Interviewer: The target is a GatB/YqeY domain-containing protein from Acidobacteriota, possibly just one domain of it, and the binder is a 77-residue minibinder.

Target sequence: MLPRIEEDIKKALKAGEKRRVATLRLLVAALKNERIQAQRDLTTEEVEAGIRRAVKQRRESIEQYRKGGREDLAGGEEEELRILEAYLPQGLDEAELEQAIRGIIAEKGFSSQRDVGLVMKELMARHKGRVDGKRAQELARSLLSP

Starting binder: MSKLERSIRRIERGLAEDSGLSDEERFLVEAFAEALRGILENGYDPSSLAPYYRHMERRPEVVDFLRAHAPEALELR

Co-folded model of the target and the binder:
């Protein structure tokens, strides 16, 4: 996955897409540091985790810029966010999330509100990085008996 | 040798010394140097540096490194 990102930098350079170049170069810099710490090539999951950290950083910057009235800077961060998100698997949509939660409940025999934490633990383990935790908790509560 | 090329060489020399930068900080400075080379070699507009400045300005050690080795690179914004 890291070699694909590096190839995409070359394509972006040829296309004159300077913000994409900068975004991907900064991502590669972070991933190279992680590869040194790991002392081996990164797995796909590790590269995806690094991309999620970069996405989180952009979301935090967007929030701060908007609080400071700097919509111009927030817009730049949003574009970088979209570039990074294109490398991640799509998150579970509402129907997929509901189906996953129903499956866990049925498979494990969970039945009540006291089981919500266990449902969440299993869901996060199966779909790491693809789950909106707040929405998933709301759904789990709605699908479990009081 | 152009002013920009001298800045790039000073950055590279500073990275080769004991800079005090962490590995992450060094990789960030290297990415910035690559962007400067893009301007030097391909005529890219200095505005293309804006994302690098945003990342670097949150790192005082990187800013101090650039002030010590190539302060003119901070003025291209």
């Amino acid at each position: 996955m890291l070699p694909r990102i590096e190839e995409d930098i070359k394509k972006a350079l040829k296309a004159g897409e300077k913000r994409r170049v900068a975004t991907l170069r900064l991502l590669v810099a972070a991933l190279k540091n992680e590869r040194i710490q790991a002392q081996r090539d990164l797995t796909t999951e590790e590269v995806e985790a690094g991309i999620r950290r970069a996405v989180k950083q952009r979301r935090e910057s967007i929030e701060q810029y908007r609080k400071g009235g700097r919509e111009d800077l927030a817009g730049g961060e949003e574009e970088e966010l979209r570039i990074l998100e294109a490398y991640l698997p799509q998150g579970l949509d509402e129907a997929e999330l509901e189906q996953a939660i129903r499956g866990i409940i049925a498979e494990k025999g969970f039945s009540s509100q006291r089981d919500v934490g266990l449902v969440m633990k299993e869901l996060m383990a199966r779909h790491k990085g693809r789950v909106d935790g707040k929405r998933a908790q709301e759904l789990a509560r709605s699908l479990l008996s009081p | 040798m152009s002013k920009l090329e001298r800045s790039i060489r000073r950055i590279e020399r500073g990275l080769a010394e004991d800079s005090g930068l962490s590995d992450e900080e060094r990789f960030l400075v290297e990415a910035f140097a690559e962007a400067l080379r893009g301007i030097l070699e391909n005529g890219y507009d200095p505005s293309s540096l804006a994302p690098y400045y945003r990342h670097m300005e949150r790192r005082p050690e990187v800013v101090d490194f650039l002030r010590a080795h190539a302060p003119e690179a901070l003025e291209l914004r």

Where do they meet?

Designer: On a mostly helical surface, where the target's nonpolar Leu13, Ala22, Leu26, Ala29 and Ile36 lie among charged residues such as Lys18, Arg25, Glu77 and Glu80. All structures and binding changes here are computed predictions, not observations.

Interviewer: The first variant is F27V+E34Y+Y44F+S48T. What do those binder residues do, and how does it fare?

Designer: Phe27 rests against the target's Ala29, Lys32, Asn33 and Ile36, and Glu34 forms a salt bridge with its Arg25. Tyr44 touches target Leu13 and, like Ser48, Lys18. The variant is predicted to bind worse and has no reliable placement. Valine may cover too little surface, but the mutations cannot be judged separately.

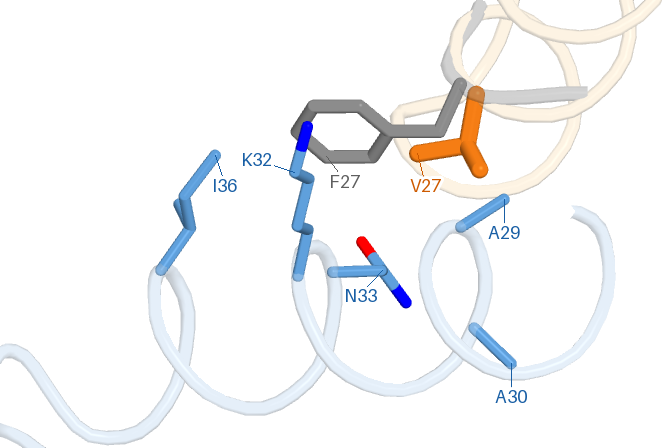
F27V overlaid on the starting pose, with the old side chain gray, the new one orange, and target residues including Ala29 and Ile36 blue. Only one of the repeated predictions is pictured each time, with dashes for its possible hydrogen bonds; the text follows the consensus of the predictions, so the two can differ.

Interviewer: What about L28W+A31E+D45L+Y52M?

Designer: Binder Leu28, Ala31 and Asp45 only graze the target, whereas Tyr52 lies against its Ala22, Arg25 and Leu26 and hydrogen-bonds to Arg25. This variant is inferior by the score, with its contacts uncertain. Methionine lacks tyrosine's ring and hydroxyl, which may contribute.

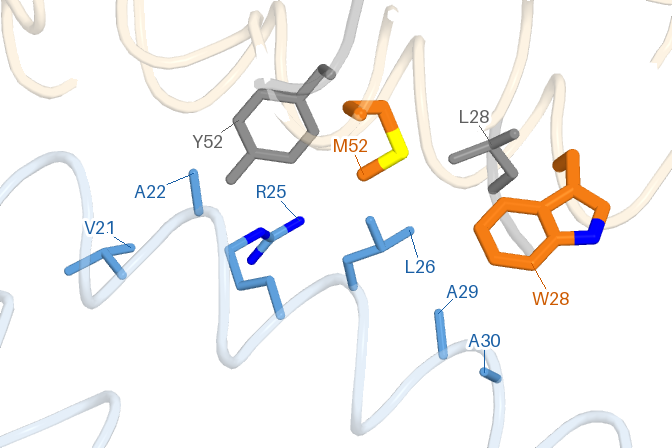
Y52M and L28W near target Ala22, Arg25, Leu26 and Ala29.

Interviewer: And F27R alone?

Designer: That replaces the ring covering the target's helix from Ala29 to Ile36, and is expected to reduce affinity. No dependable pose emerges, but a flexible, charged side chain probably suits those nonpolar surfaces less well.

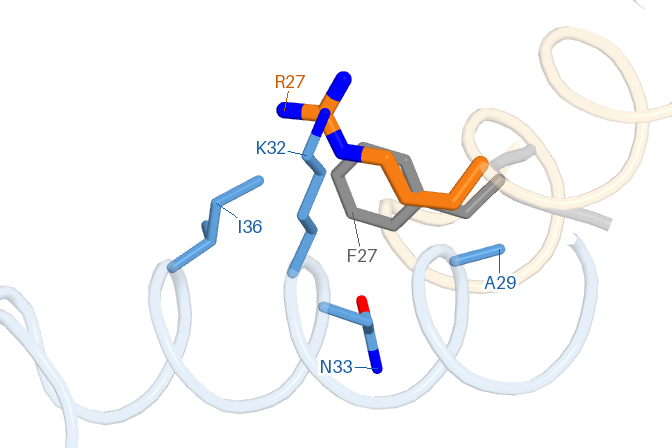
F27R beside target Ala29, Lys32, Asn33 and Ile36.

Interviewer: How does F27K compare with the start?

Designer: It replaces the same ring and is predicted to bind worse, again without a clear pose. Both lysine and arginine give up aromatic packing and could be repelled by target Lys32.

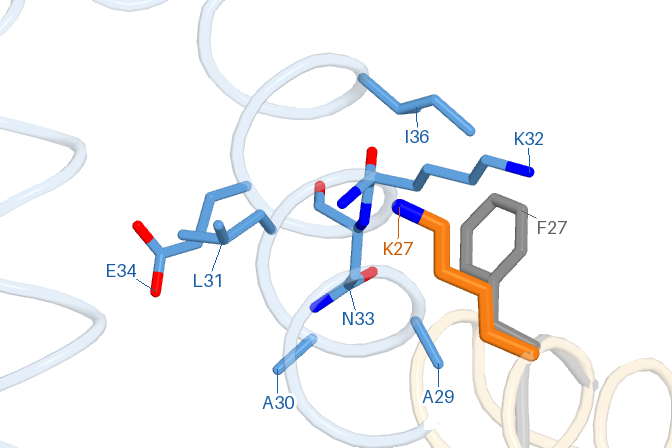
F27K overlaid on the starting pose, near target Ala29, Lys32, Asn33 and Ile36.

Interviewer: What does E24A do?

Designer: Binder Glu24 leans on target Asn33 and shares a backbone hydrogen bond with it. Alanine is inferior by the score, and its placement is unresolved. It keeps the backbone atoms, so the longer side chain may be what matters.

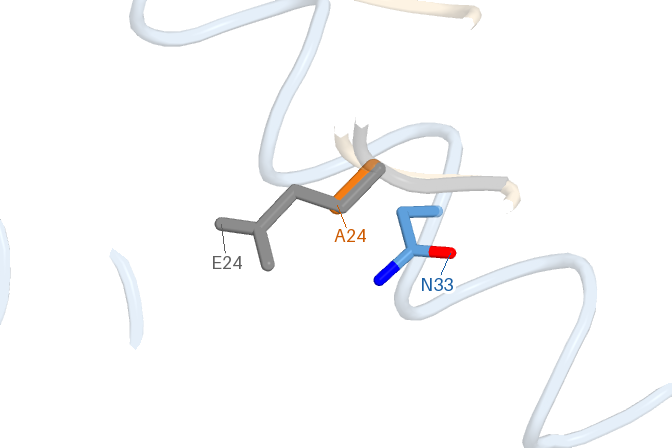
E24A overlaid on the starting pose, beside target Asn33.

Interviewer: Take E34Q+Y44N+Y52W+R54E.

Designer: Binder Glu34 and Tyr52 engage target Arg25, and Tyr44 touches target Leu13 and Lys18. Binder Arg54 forms salt bridges with the target's Glu77 and Glu80, though it also sits near its Arg19. The set is expected to reduce affinity. The new contacts are unclear, but glutamate facing two glutamates is one plausible cost.

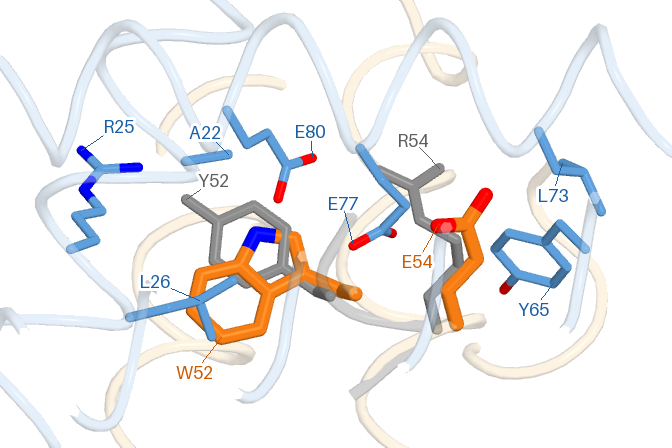
R54E and Y52W overlaid on the starting pose, with target Arg25, Leu26, Glu77 and Glu80.

Interviewer: How about D23E+E24R+A31L+A35V?

Designer: Binder Glu24 contacts target Asn33. Asp23 skims the target around Ile36, and both alanines skim its Arg25. Predicted binding is worse, with no trustworthy pose. Larger side chains might crowd this helix face, though no single mutation can be blamed.

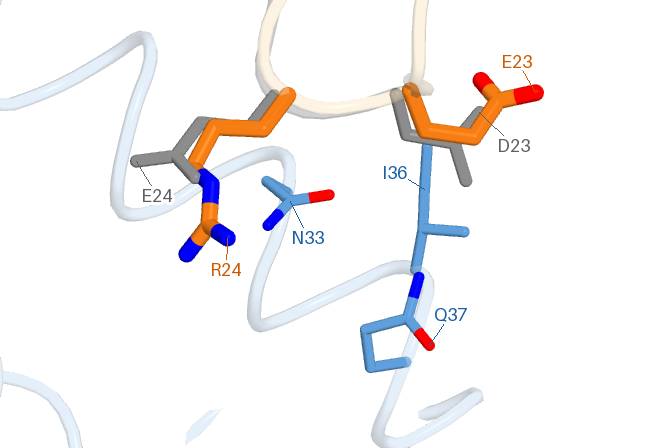
E24R and D23E overlaid on the starting pose, near target Asn33, Ile36 and Gln37.

Interviewer: What happens with Y44W?

Designer: Tyr44, in a binder loop, touches target Leu13 and Lys18. With tryptophan, the design is predicted to bind far better and becomes the current lead. Trp44 keeps those contacts and reaches target Gly16 and Val21, while binder Asp23 settles against target Ile36. The larger ring probably buries more nonpolar surface, including the hydrocarbon stem of Lys18.

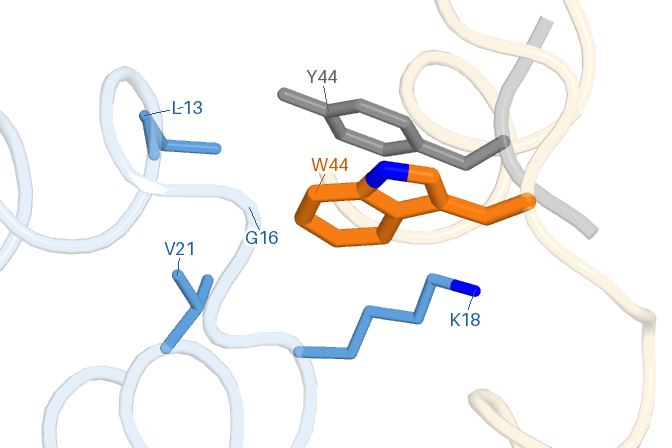
Y44W among target Leu13, Gly16, Lys18 and Val21.

Interviewer: With Trp44 carried forward, what does R54M do?

Designer: It replaces the arginine paired with target Glu77 and Glu80, and is inferior to the current lead by the score. Met54 rests on target Tyr65 instead. That packing apparently does not make up for the lost salt bridges.

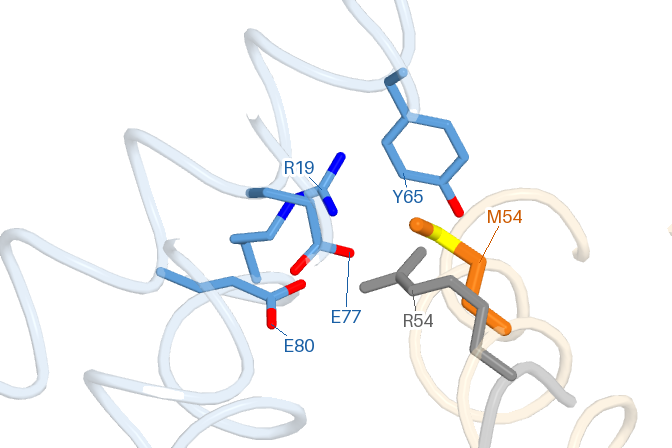
R54M with target Arg19, Tyr65, Glu77 and Glu80.

Interviewer: And D23G+E24S+F27L+L28E?

Designer: All lie in the binder's second helix. Asp23 touches target Ile36, Glu24 target Asn33, and Phe27 both, while Leu28 makes only glancing contact. The variant is predicted to bind much worse. Ser24 still holds Asn33, but Gly23 and Leu27 both lose Ile36. Binder Glu34 and Tyr52 lose contacts with target Arg25, and the binder's Arg58 approaches the target's own Arg58. The disturbance seems to spread well beyond the mutated residues.

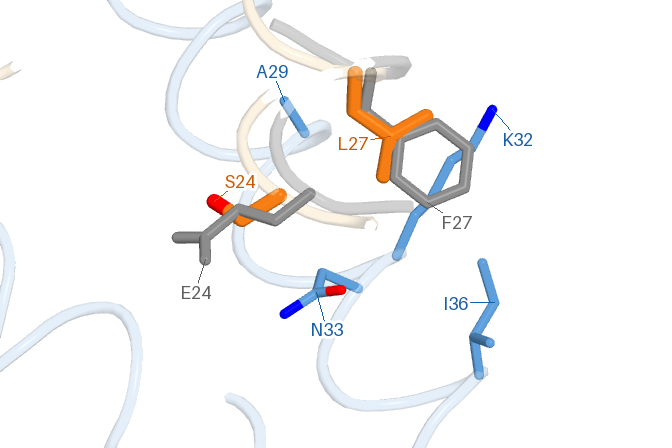
F27L and E24S beside target Ala29, Lys32, Asn33 and Ile36.

Interviewer: What about R54F?

Designer: Here the partner of target Glu77 and Glu80 becomes aromatic, which is expected to reduce affinity sharply. The pose is uncertain. Like methionine, phenylalanine cannot form salt bridges, and its rigid ring may be harder to accommodate.

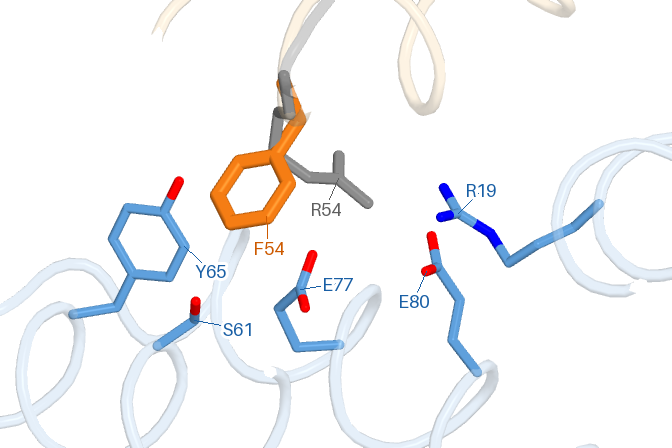
R54F near target Arg19, Tyr65, Glu77 and Glu80.

Interviewer: How does W44Y+P51Y+Y52W+R54K fare?

Designer: Binder Trp44 covers the patch around target Leu13, Pro51 and Tyr52 meet target Ala22, and Arg54 pairs with the target's glutamates. By the score this variant is far inferior, and it cannot be placed reliably. Undoing Y44W probably costs something, and the larger rings at 51 and 52 may add crowding.

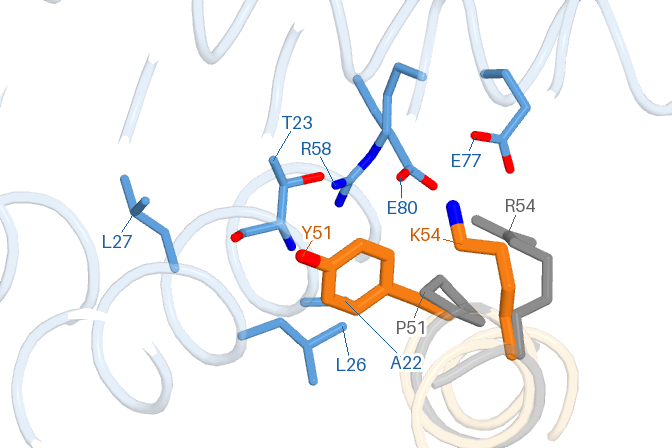
P51Y and R54K overlaid on the earlier pose, with target Ala22, Leu26, Glu77 and Glu80.

Interviewer: And P51L by itself?

Designer: Pro51, in the binder's third helix, sits against target Ala22. The leucine variant is predicted to bind much worse. Leu51 keeps Ala22 and adds target Thr23, Leu26 and Glu80, but binder Tyr52 loses its hydrogen bond to target Arg25. Extra bulk may shift the helix, so touching more of the target need not mean fitting it better.

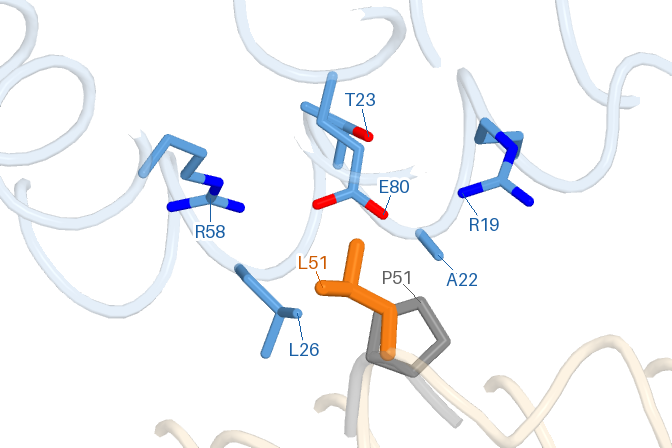
P51L among target Ala22, Thr23, Leu26 and Glu80.

Interviewer: Take D23L+A35G+R54M+H55R.

Designer: Binder Asp23 touches target Ile36, Ala35 brushes target Arg25, Arg54 bridges to target Glu77 and Glu80, and His55 lies on target Leu26. The combination is expected to enhance affinity and becomes the current lead. Arg55 keeps Leu26 and takes over both salt bridges, while lying against target Arg58 despite their like charges. Met54 meets target Tyr65, Leu23 stays on Ile36, and Gly35 remains marginal. Binder Pro51 also gains target Arg19 and Glu80.

Since R54M alone is inferior by the score, a reasonable inference is that methionine becomes acceptable once Arg55 supplies the charge. Leucine may also suit nonpolar Ile36 better than aspartate does, so the credit belongs to the set.

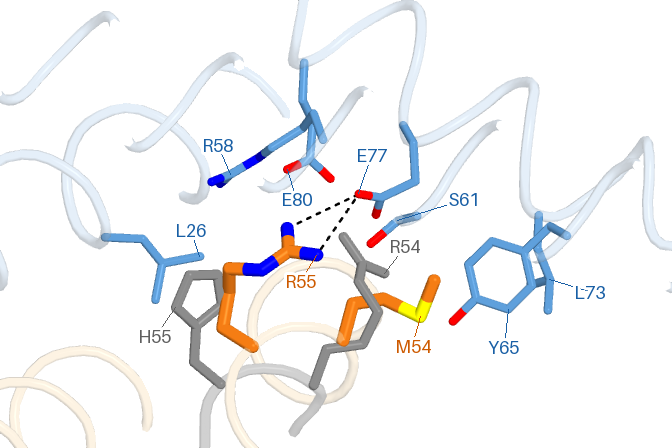
H55R and R54M with target Leu26, Arg58, Tyr65, Glu77 and Glu80.

Interviewer: With those four mutations and Trp44 in place, what does P51L do?

Designer: Binder Pro51 now nestles against target Arg19, Ala22 and Glu80. Leucine is far inferior by the score, and no clear pose emerges. Its showing in both backgrounds suggests that this spot favors proline's compact shape or its constrained backbone.

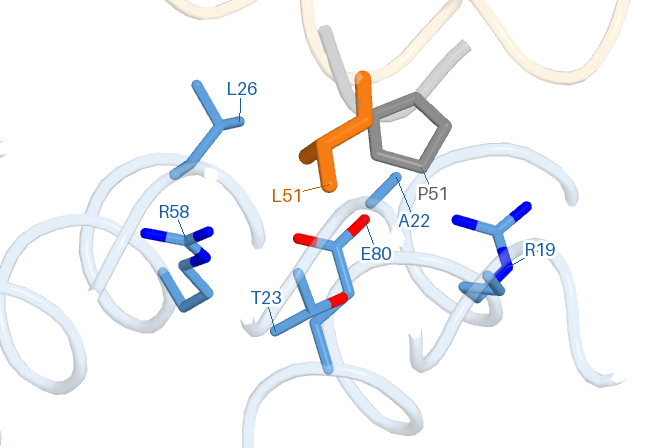
P51L near target Arg19, Ala22, Leu26 and Glu80.

Interviewer: What about E24W+F27V+L28I+Y52H?

Designer: Binder Glu24 and Phe27 share target Asn33, Leu28 grazes target Leu26 and Ala29 in the starting design, and Tyr52 hydrogen-bonds to target Arg25. These mutations are expected to reduce affinity greatly. The contacts are unresolved, though shrinking both Phe27 and Tyr52 plausibly removes useful packing.

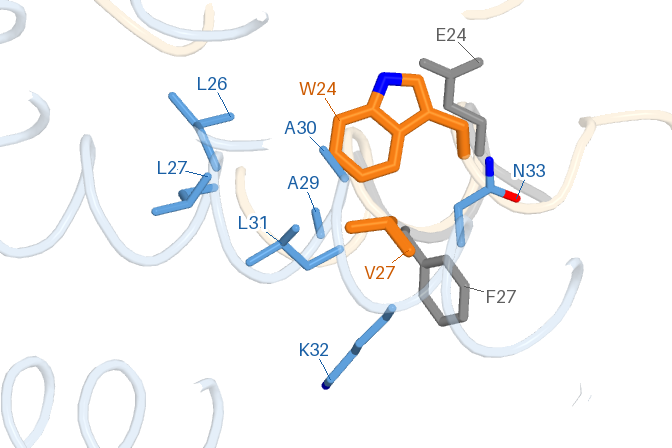
F27V and E24W overlaid on the earlier pose, near target Ala29, Lys32 and Asn33.

Interviewer: And S19E+M54F+E57M+P71A?

Designer: Binder Ser19 and Pro71 have no consistent target contact. Met54 rests on target Tyr65, and Glu57 hydrogen-bonds to it. The variant is predicted to bind far worse, with no dependable placement. Changing both partners of Tyr65 may be responsible, although the other mutations could affect the binder's own shape.

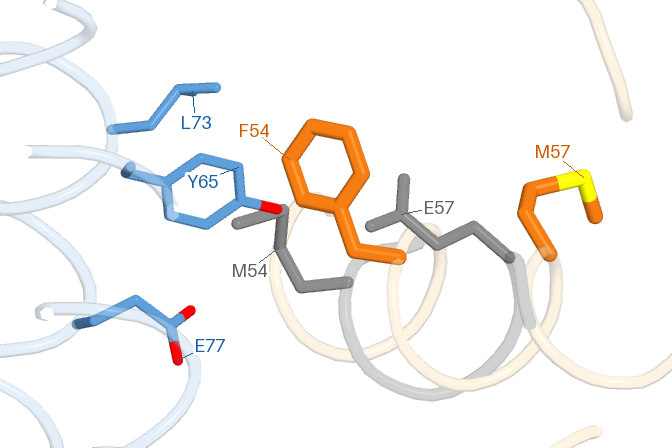
M54F and E57M overlaid on the earlier pose, with target Tyr65, Leu73 and Glu77.

Interviewer: Which design comes out best overall?

Designer: The one carrying D23L+A35G+Y44W+R54M+H55R. It is predicted to bind far better than the start, and its interface is modelled with confidence.

Final binder: MSKLERSIRRIERGLAEDSGLSLEERFLVEAFAEGLRGILENGWDPSSLAPYYMRMERRPEVVDFLRAHAPEALELR

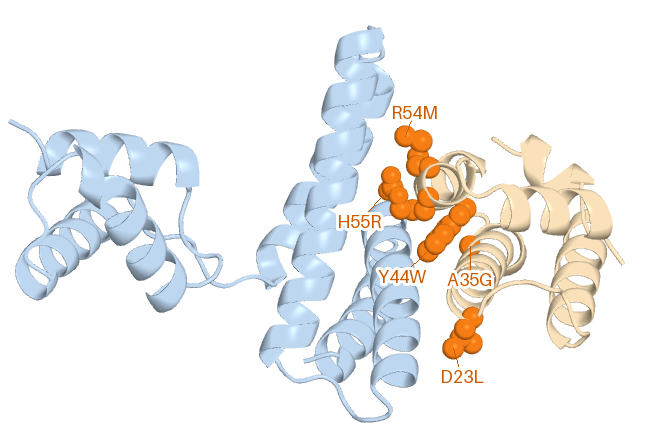
The final complex, with the target pale blue, the binder pale orange, and side chains that differ from the start as orange spheres.

Interviewer: So what does this target want from a binder?

Designer: The predictions favor aromatic side chains at three binder positions. Trp44, the clearest single gain, covers target Leu13, Lys18 and Val21. Phe27 lies along the target from Ala29 to Ile36. Tyr52 combines packing with a hydrogen bond to target Arg25, although no variant changes it alone.

They also favor an arginine facing target Glu77 and Glu80. In the best design that is Arg55, with Met54 and Glu57 engaging target Tyr65. Compact Pro51 fits against target Ala22, Glu24 against target Asn33, and Leu23 against target Ile36.

The predictions argue against positive charge at binder position 27, alanine at 24, extra bulk at 51, phenylalanine at 54, and removing Arg54 without giving the target's glutamates another partner.